The target was the chi subunit of DNA polymerase III from Pseudomonadota, part of the bacterial replication machinery. Its binding site spanned the end of a helix, the following loop and strand, and a second loop. The starting design was a 68-residue minibinder with three helices. The structures and outcomes described here were all computed, not measured.

Target sequence: MTQVDFYLLGDGGDDDRNRLACRLIDKAFRLHRRIYVYAGSDEDATRLDQLLWTFNPGSFVPHELNLGQDAQETPVIIGCQEPPGAFTDVLVSLAAEVPPFFSRFERVAEVVGGSEAEKAQARERFRFYRDRGYQLETHTL

Starting binder sequence: MTKEEKYELIFLFKQAFIAFIAYERPRVSEKELKKLLKEYYKEAEKIAIFYGVDRQVKKLYKALLALI

A model of the two together, with the target as the first chain:
Amino acid sequence: MTQVDFYLLGDGGDDDRNRLACRLIDKAFRLHRRIYVYAGSDEDATRLDQLLWTFNPGSFVPHELNLGQDAQETPVIIGCQEPPGAFTDVLVSLAAEVPPFFSRFERVAEVVGGSEAEKAQARERFRFYRDRGYQLETHTL
Amino acid sequence: MTKEEKYELIFLFKQAFIAFIAYERPRVSEKELKKLLKEYYKEAEKIAIFYGVDRQVKKLYKALLALI
Repeated sequence: MTQVDFYLLGDGGDDDRNRLACRLIDKAFRLHRRIYVYAGSDEDATRLDQLLWTFNPGSFVPHELNLGQDAQETPVIIGCQEPPGAFTDVLVSLAAEVPPFFSRFERVAEVVGGSEAEKAQARERFRFYRDRGYQLETHTL
Repeated sequence: MTKEEKYELIFLFKQAFIAFIAYERPRVSEKELKKLLKEYYKEAEKIAIFYGVDRQVKKLYKALLALI
């Protein structure tokens, strides 16, 4: 059954939601996981794609945008659409709403933004998972 | 080249671009740095095409350029 983890920004955040996501993606990649990253829009996906190149000068995470291609060999795919069928391991979500395909994944990492609007949206997503009996944990970074 | 070898090559390009920027940034204006980085990228692109990693190296270049 899908395990869901919520990651909350700590103090000192800048535009740190995307950087938090990059750290989670990098960690999961280093643990040899396949990651689909669900962005809220094409613009958000593009911004994250660029940031993943640069957020840590000492790291490299192989990644691609989801263009409808067969991405079986690529460990990280970023998109705002349904993931390729081979992606069932880790879902990192940056979207406002629960991804409709979340239950295909063994693990869901929910990344909570720092604004009050983002926190309110995240509370709605948390209720969604809780009301359906999913395993939930919360992490403050 | 294997997938792993291509990834290693792309990482080497990343380190090379970062080192180039770090060396030039204190010595030139921001406008001149962008020009120099573009020239450096054009030479790197030739190698990247030969090894089939040019699409990823272009994305890397654009991401680093956006930080300048």

The binder's first helix lay along the target loop from N56 to P62 and reached target E73. Its third helix covered target D49, Q50, W53 and T54, along with H63 and E64 on the strand. The starting design served as the best design so far until a mutant displaced it.

## Mutant 1: K59Y/L60I

Binder K59 formed a salt bridge with target D49, and both it and binder L60 rested against target W53. Given K59Y/L60I, the model expected greatly diminished binding, and the starting design stayed. No reliable bound arrangement emerged. Tyrosine removed the positive charge, while isoleucine's branch near the backbone may have fitted the tryptophan poorly.

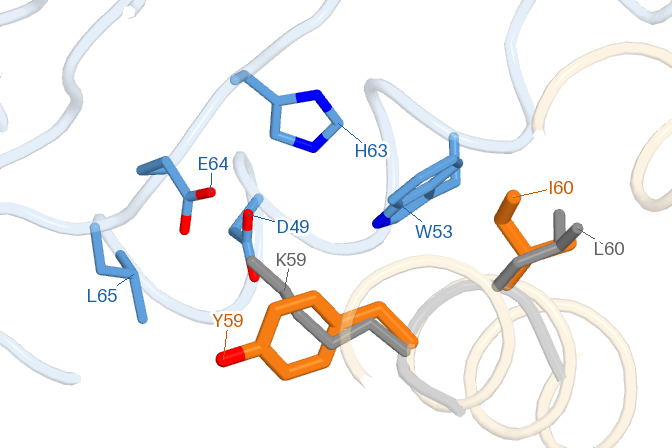
K59Y/L60I is overlaid on the earlier pose near target D49, W53 and E64, with old side chains gray, new ones orange and target residues blue. In every panel, a dashed line is a polar contact in that particular model; only those that persist from model to model count as bonds in the text.

## Mutant 2: K14Y/R55K

Binder K14 hydrogen-bonded to the backbone of target W53, N56 and S59 and lay against P57, while binder R55 paired with target E64. With K14Y/R55K adopted, the binder was predicted to bind far more loosely, and the mutant was dropped. The model could not place it with confidence. Lysine's ammonium group can serve several backbone carbonyls at once, which tyrosine cannot, though the shorter side chain at 55 may also have mattered.

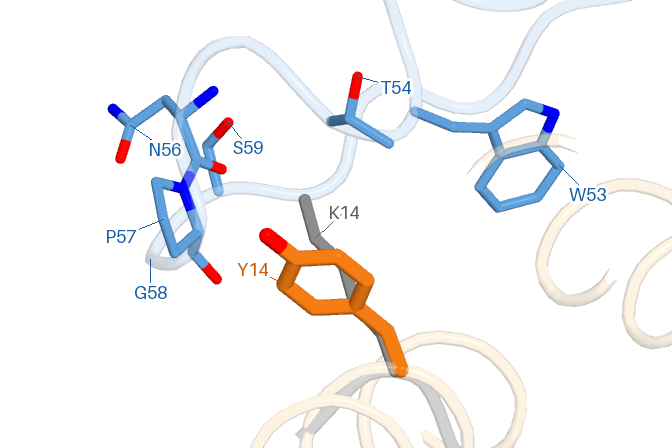
K14Y is overlaid on the earlier pose beside target W53, N56, P57 and S59.

## Mutant 3: Y7V/R55K

Binder Y7 sat against target F60 and P62, and binder R55 bridged to target E64. For the binder carrying Y7V/R55K, predicted association was strongly disfavored relative to the starting design, which remained. Its placement was uncertain. Valine probably covered too little of this nonpolar patch, but R55K was never tested alone, so its share was unknown.

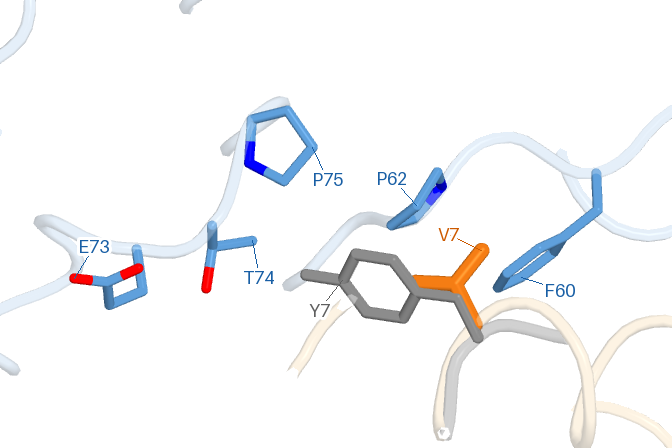
Y7V is overlaid on the earlier pose near target F60, P62 and E73.

## Mutant 4: I18Q/E24Y

Binder I18 touched target P57, while binder E24 had no lasting target contact. I18Q/E24Y improved predicted binding and became the best design so far. Q18 kept the contact with P57 and added a hydrogen bond to its backbone, as binder Q15 lost its own bond there. Y24 made no stable contact. Glutamine plausibly suited this exposed loop by offering both packing and a hydrogen bond donor, although the two changes were not separated.

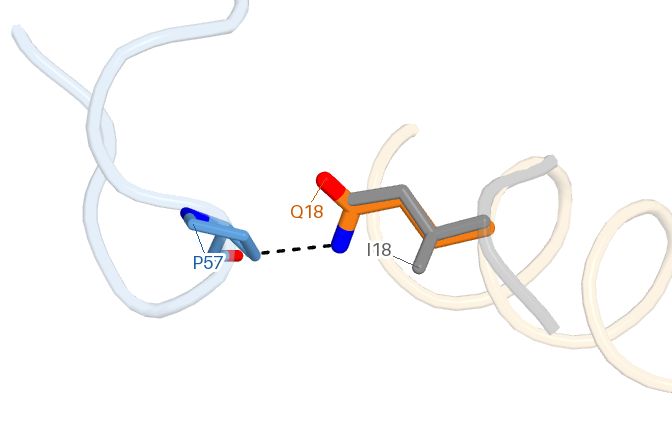
I18Q is shown beside target P57.

## Mutant 5: I10G/Q18A

Binder I10 nestled against target W53 and F60, and binder Q18 held target P57. Given I10G/Q18A, the model expected much weaker binding, so mutant 4 remained the best design so far. G10 only grazed F60, A18 lost hold of the target, and the binder shifted. Binder Y7 also lost target F60, F11 lost target S59, and K59 lost its bridge to target D49. Trimming two contacting side chains probably unseated the first helix, which glycine may also have destabilized.

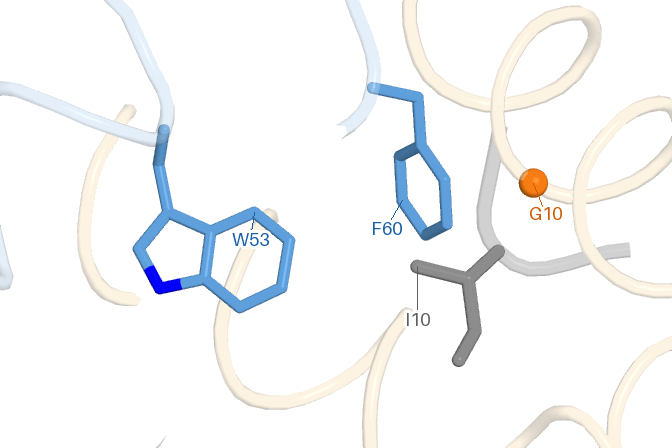
I10G is shown near target W53 and F60.

## Mutant 6: F20T/K59R

Binder F20 had no persistent target contact, while binder K59 paired with target D49 and leaned on W53. Once F20T/K59R was adopted, the binder was predicted to bind more tightly, and both changes were carried forward. R59 retained those contacts and added a salt bridge to target E64 and a hydrogen bond to the backbone of H63. Binder Q56 stopped touching W53, and T20 made no lasting contact. Arginine's broad guanidinium group likely helped by linking several acceptors, though F20T may have contributed indirectly.

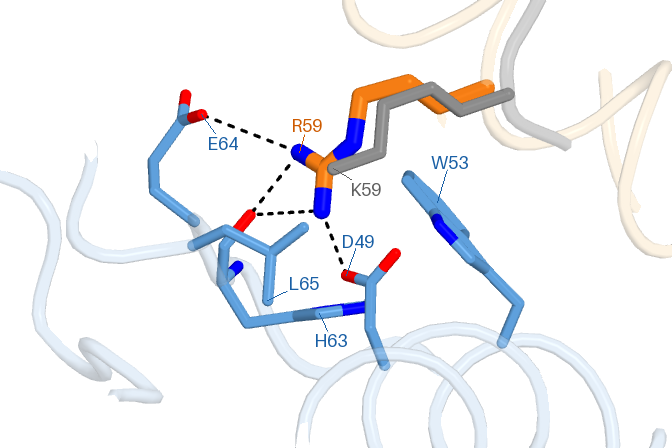
K59R is shown among target D49, W53, H63 and E64.

## Mutant 7: L37F/K42E/K62N

Binder L37 and K42 lay in the second helix and K62 in the third, none in sustained contact with the target. For the binder carrying L37F/K42E/K62N, predicted association was favored over mutant 6, making it the best design so far. The new residues made no stable target contacts either, although binder K3 recovered a hydrogen bond to the backbone of target E73 that the starting design had made. The contacts did not readily explain the gain.

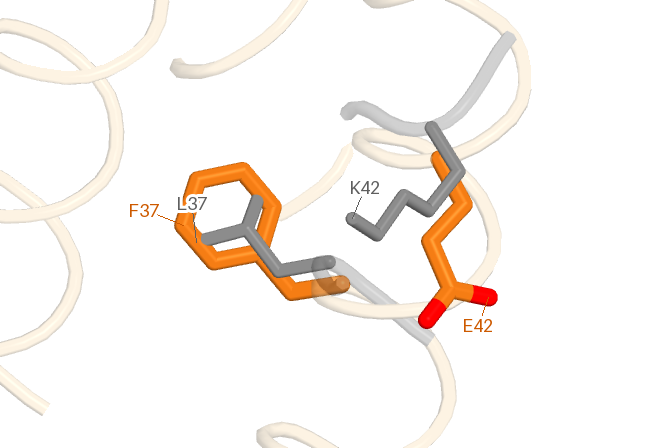
L37F/K42E is shown with no target residue near enough to draw.

## Mutant 8: R59H/L60Y

Binder R59 linked target D49, W53, H63 and E64, while binder L60 lay on W53. R59H/L60Y severely impaired predicted binding and was set aside. No dependable complex was modelled. Histidine is shorter than arginine and mostly neutral, so it probably could not bridge the two acids, and tyrosine may have crowded the tryptophan.

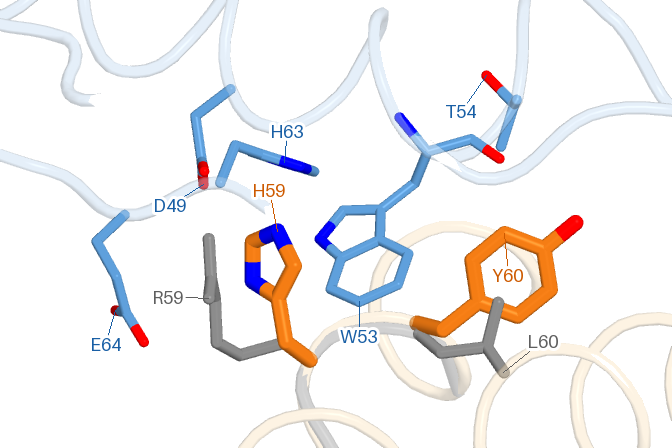
R59H/L60Y is overlaid on the earlier pose near target D49, W53, H63 and E64.

## Mutant 9: Y7M/R59H

Binder Y7 covered target F60 and P62, and binder R59 bridged target D49 and E64. Given Y7M/R59H, the model expected sharply reduced binding, leaving mutant 7 in place. The docking was too uncertain to assign contacts. Histidine at 59 again accompanied a large loss, but flexible methionine may also have been a poor substitute for tyrosine's flat ring.

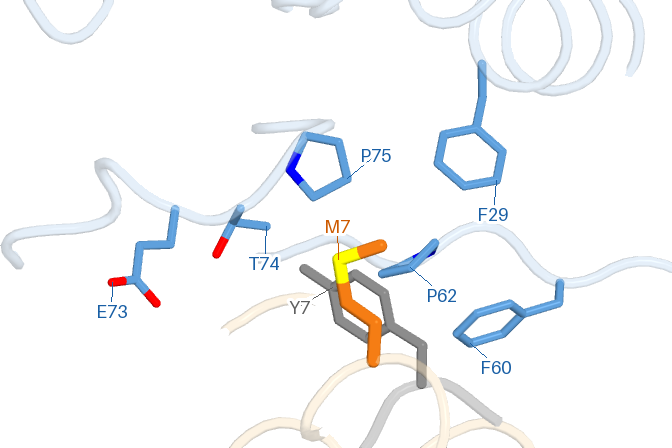
Y7M is shown near target F60, P62 and E73.

## Mutant 10: K14I/Q18Y/A63W

Binder K14 and Q18 hydrogen-bonded to the target backbone around P57, and binder A63 sat against target W53. With K14I/Q18Y/A63W adopted, the binder was predicted to hold the target far more loosely, and the changes were discarded. No trustworthy pose resulted. Isoleucine's side chain could make none of lysine's hydrogen bonds, and either new aromatic residue might have been too bulky.

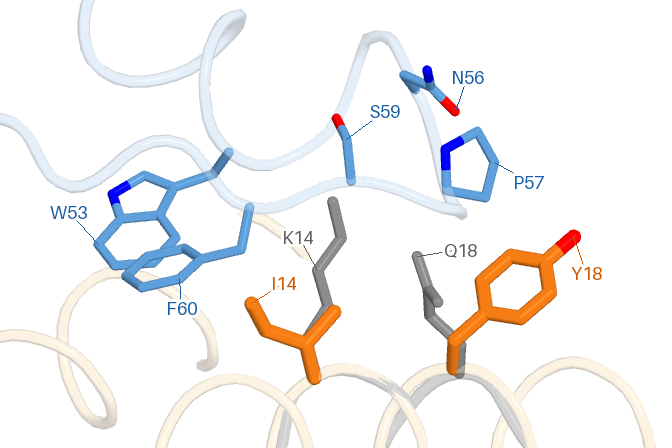
K14I/Q18Y is overlaid on the earlier pose beside target W53, N56, P57 and S59.

## Mutant 11: Y7Q/I10V/F11S

Binder Y7, I10 and F11 all met target F60, with Y7 also reaching P62, I10 reaching W53, and F11 lying over G58 and S59. For the binder carrying Y7Q/I10V/F11S, predicted association was heavily disfavored, and mutant 7 stayed. The model found no convincing placement. Together, these smaller or more polar residues probably stripped away much of the hydrophobic cover around F60.

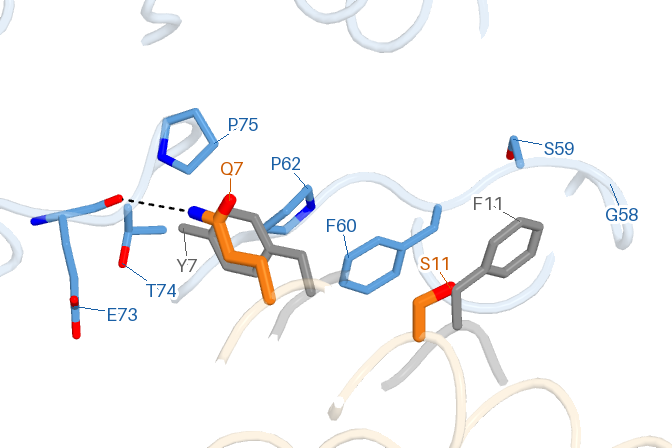
Y7Q/F11S is shown near target G58, S59, F60 and P62.

## Mutant 12: Y7A/A63P

Binder Y7 rested on target F60 and P62, and binder A63 on target W53. Y7A/A63P greatly weakened predicted binding and was not kept. The bound geometry remained unresolved. Alanine removed the ring from the first helix, while proline, lacking a backbone amide hydrogen, may have distorted the third.

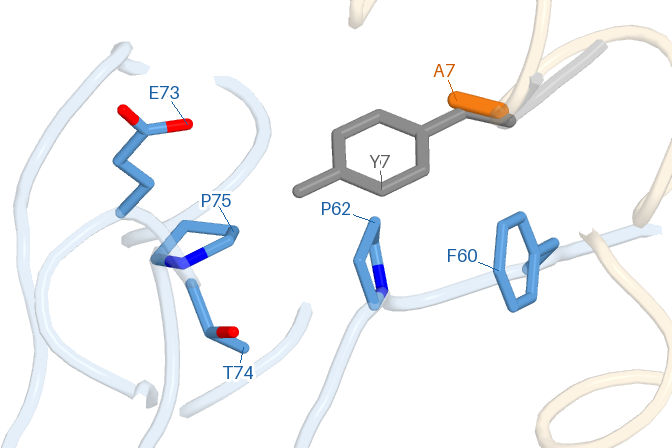
Y7A is overlaid on the earlier pose near target F60 and P62.

## Mutant 13: K14G/A63R

Binder K14 engaged the backbone of target W53, N56 and S59, while binder A63 abutted W53. Given K14G/A63R, the model expected far poorer binding, so the best design so far was unchanged. No pose could be trusted. Glycine removed the side chain that made those hydrogen bonds, and arginine may have been too large for alanine's place.

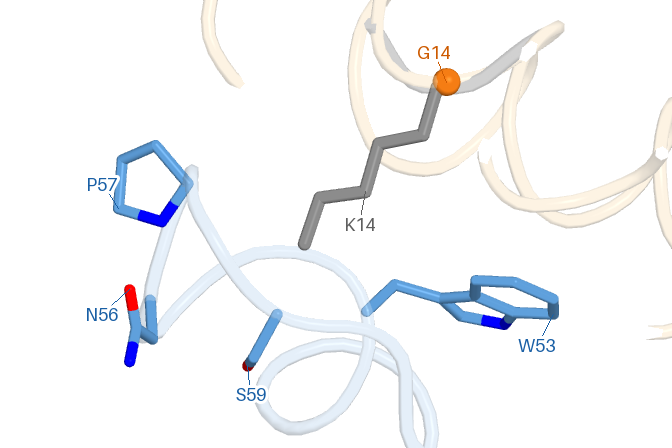
K14G is overlaid on the earlier pose beside target W53, N56, P57 and S59.

## Mutant 14: Q18H/L60V

Binder Q18 touched and hydrogen-bonded to target P57, and binder L60 contacted target W53. Once Q18H/L60V was adopted, predicted binding became much looser, and the mutant was dropped. Its position on the target was doubtful. Histidine may have missed glutamine's bonding geometry, while valine, shorter than leucine and less suited to a helix, may have left a gap beside W53.

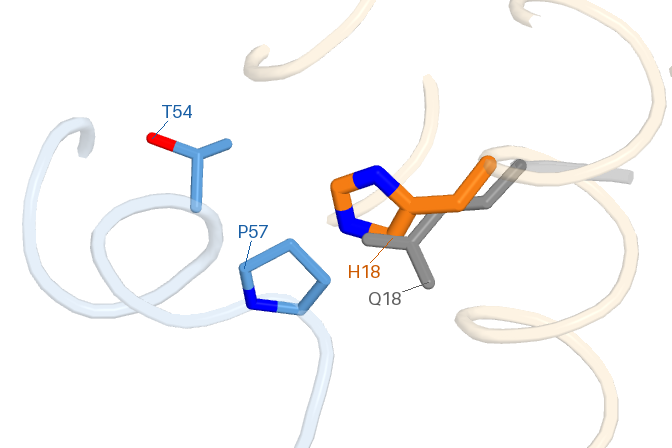
Q18H is shown near target T54 and P57.

## Mutant 15: Q18W/R59N/L67Y

Binder Q18 held target P57, R59 bridged target D49 and E64, and L67 lay on target T54. For the binder carrying Q18W/R59N/L67Y, predicted association fell far below that of mutant 7, which was retained. W18 touched T54 and P57 without a hydrogen bond, Y67 still met T54, and N59 only brushed target W53. Binder K3 lost its bond to target E73, and F11 lost target G58 and S59. The added aromatic surface apparently could not offset the missing polar contacts and reduced loop packing.

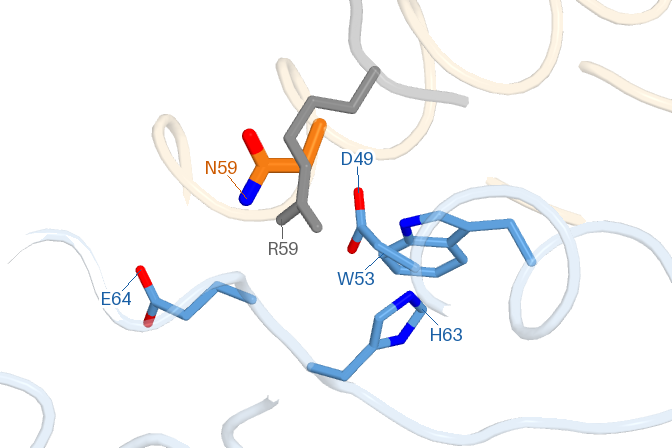
R59N is shown near target D49, W53, H63 and E64.

## Mutant 16: Y7I/Q18M

Binder Y7 lay against target F60 and P62, while binder Q18 both touched and hydrogen-bonded to target P57. Y7I/Q18M substantially impaired predicted binding and was not carried forward. I7 and M18 reached the same residues as before, but the P57 hydrogen bond disappeared. Binder I10 lost target W53, while binder Q56 gained a bond to the backbone of target H63. These modest differences only partly explained so large a drop, suggesting that ring shape at 7 or hydrogen bonding at 18 mattered.

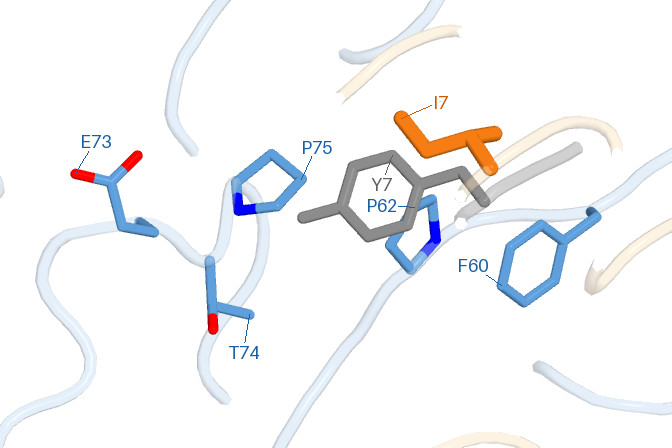
Y7I is shown near target F60, P62 and E73.

## Mutant 17: R59K/A63T

Binder R59 linked target D49, W53, H63 and E64, and binder A63 sat against W53. Given R59K/A63T, the model expected greatly diminished binding, and mutant 7 stayed. No reliable complex emerged. Lysine at 59 had supported a bound pose in earlier designs, so crowding by branched threonine plausibly added to the loss of arginine's reach.

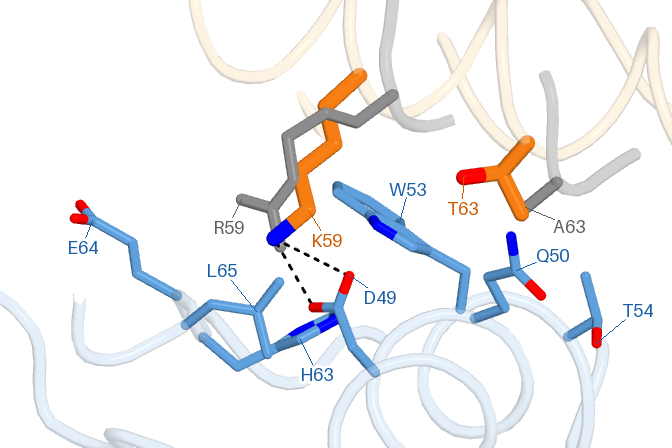
R59K/A63T is shown near target D49, Q50, W53, T54 and E64.

## The best design and what the target favored

Mutant 7 was the best overall, carrying I18Q/F20T/E24Y/L37F/K42E/K59R/K62N. Its interface was modelled with confidence, and its predicted binding was far better than that of the starting design.

Final binder sequence: MTKEEKYELIFLFKQAFQATIAYYRPRVSEKELKKLFKEYYEEAEKIAIFYGVDRQVKRLYNALLALI

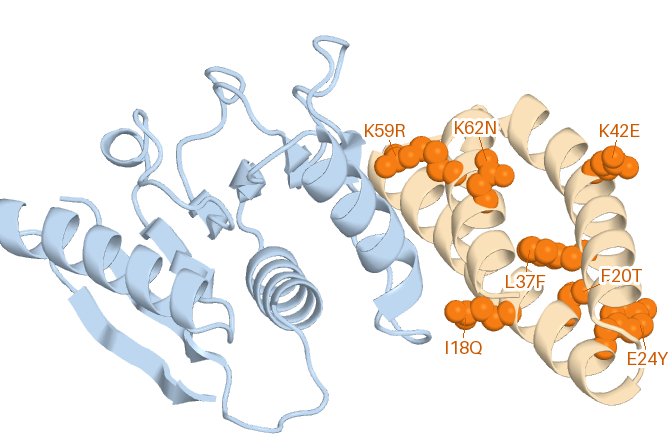
The final complex is shown with the target pale blue, the binder pale orange, and side chains that differ from the start as orange spheres.

On the binder's first helix, the predictions favored hydrophobic Y7, I10 and F11 around target F60, with an aromatic ring at 7. They also favored side chains able to donate hydrogen bonds to the target's backbone: lysine at 14 for W53, N56 and S59, and glutamine at 18 for P57. Binder K3 added a bond to the backbone of target E73.

On the third helix, they favored long, positively charged R59 across target W53 and between D49 and E64, with binder R55 and Q56 also engaging E64. Binder L60 and the small A63 fitted against target W53, while L64 and L67 covered target T54.

Every mutant here changed several residues, so the preferences at individual positions remained inferences. The predictions argued against shrinking the hydrophobic cluster, replacing K14, removing the charge at 59, exchanging L60 for a beta-branched or aromatic residue, and putting anything larger than alanine at 63.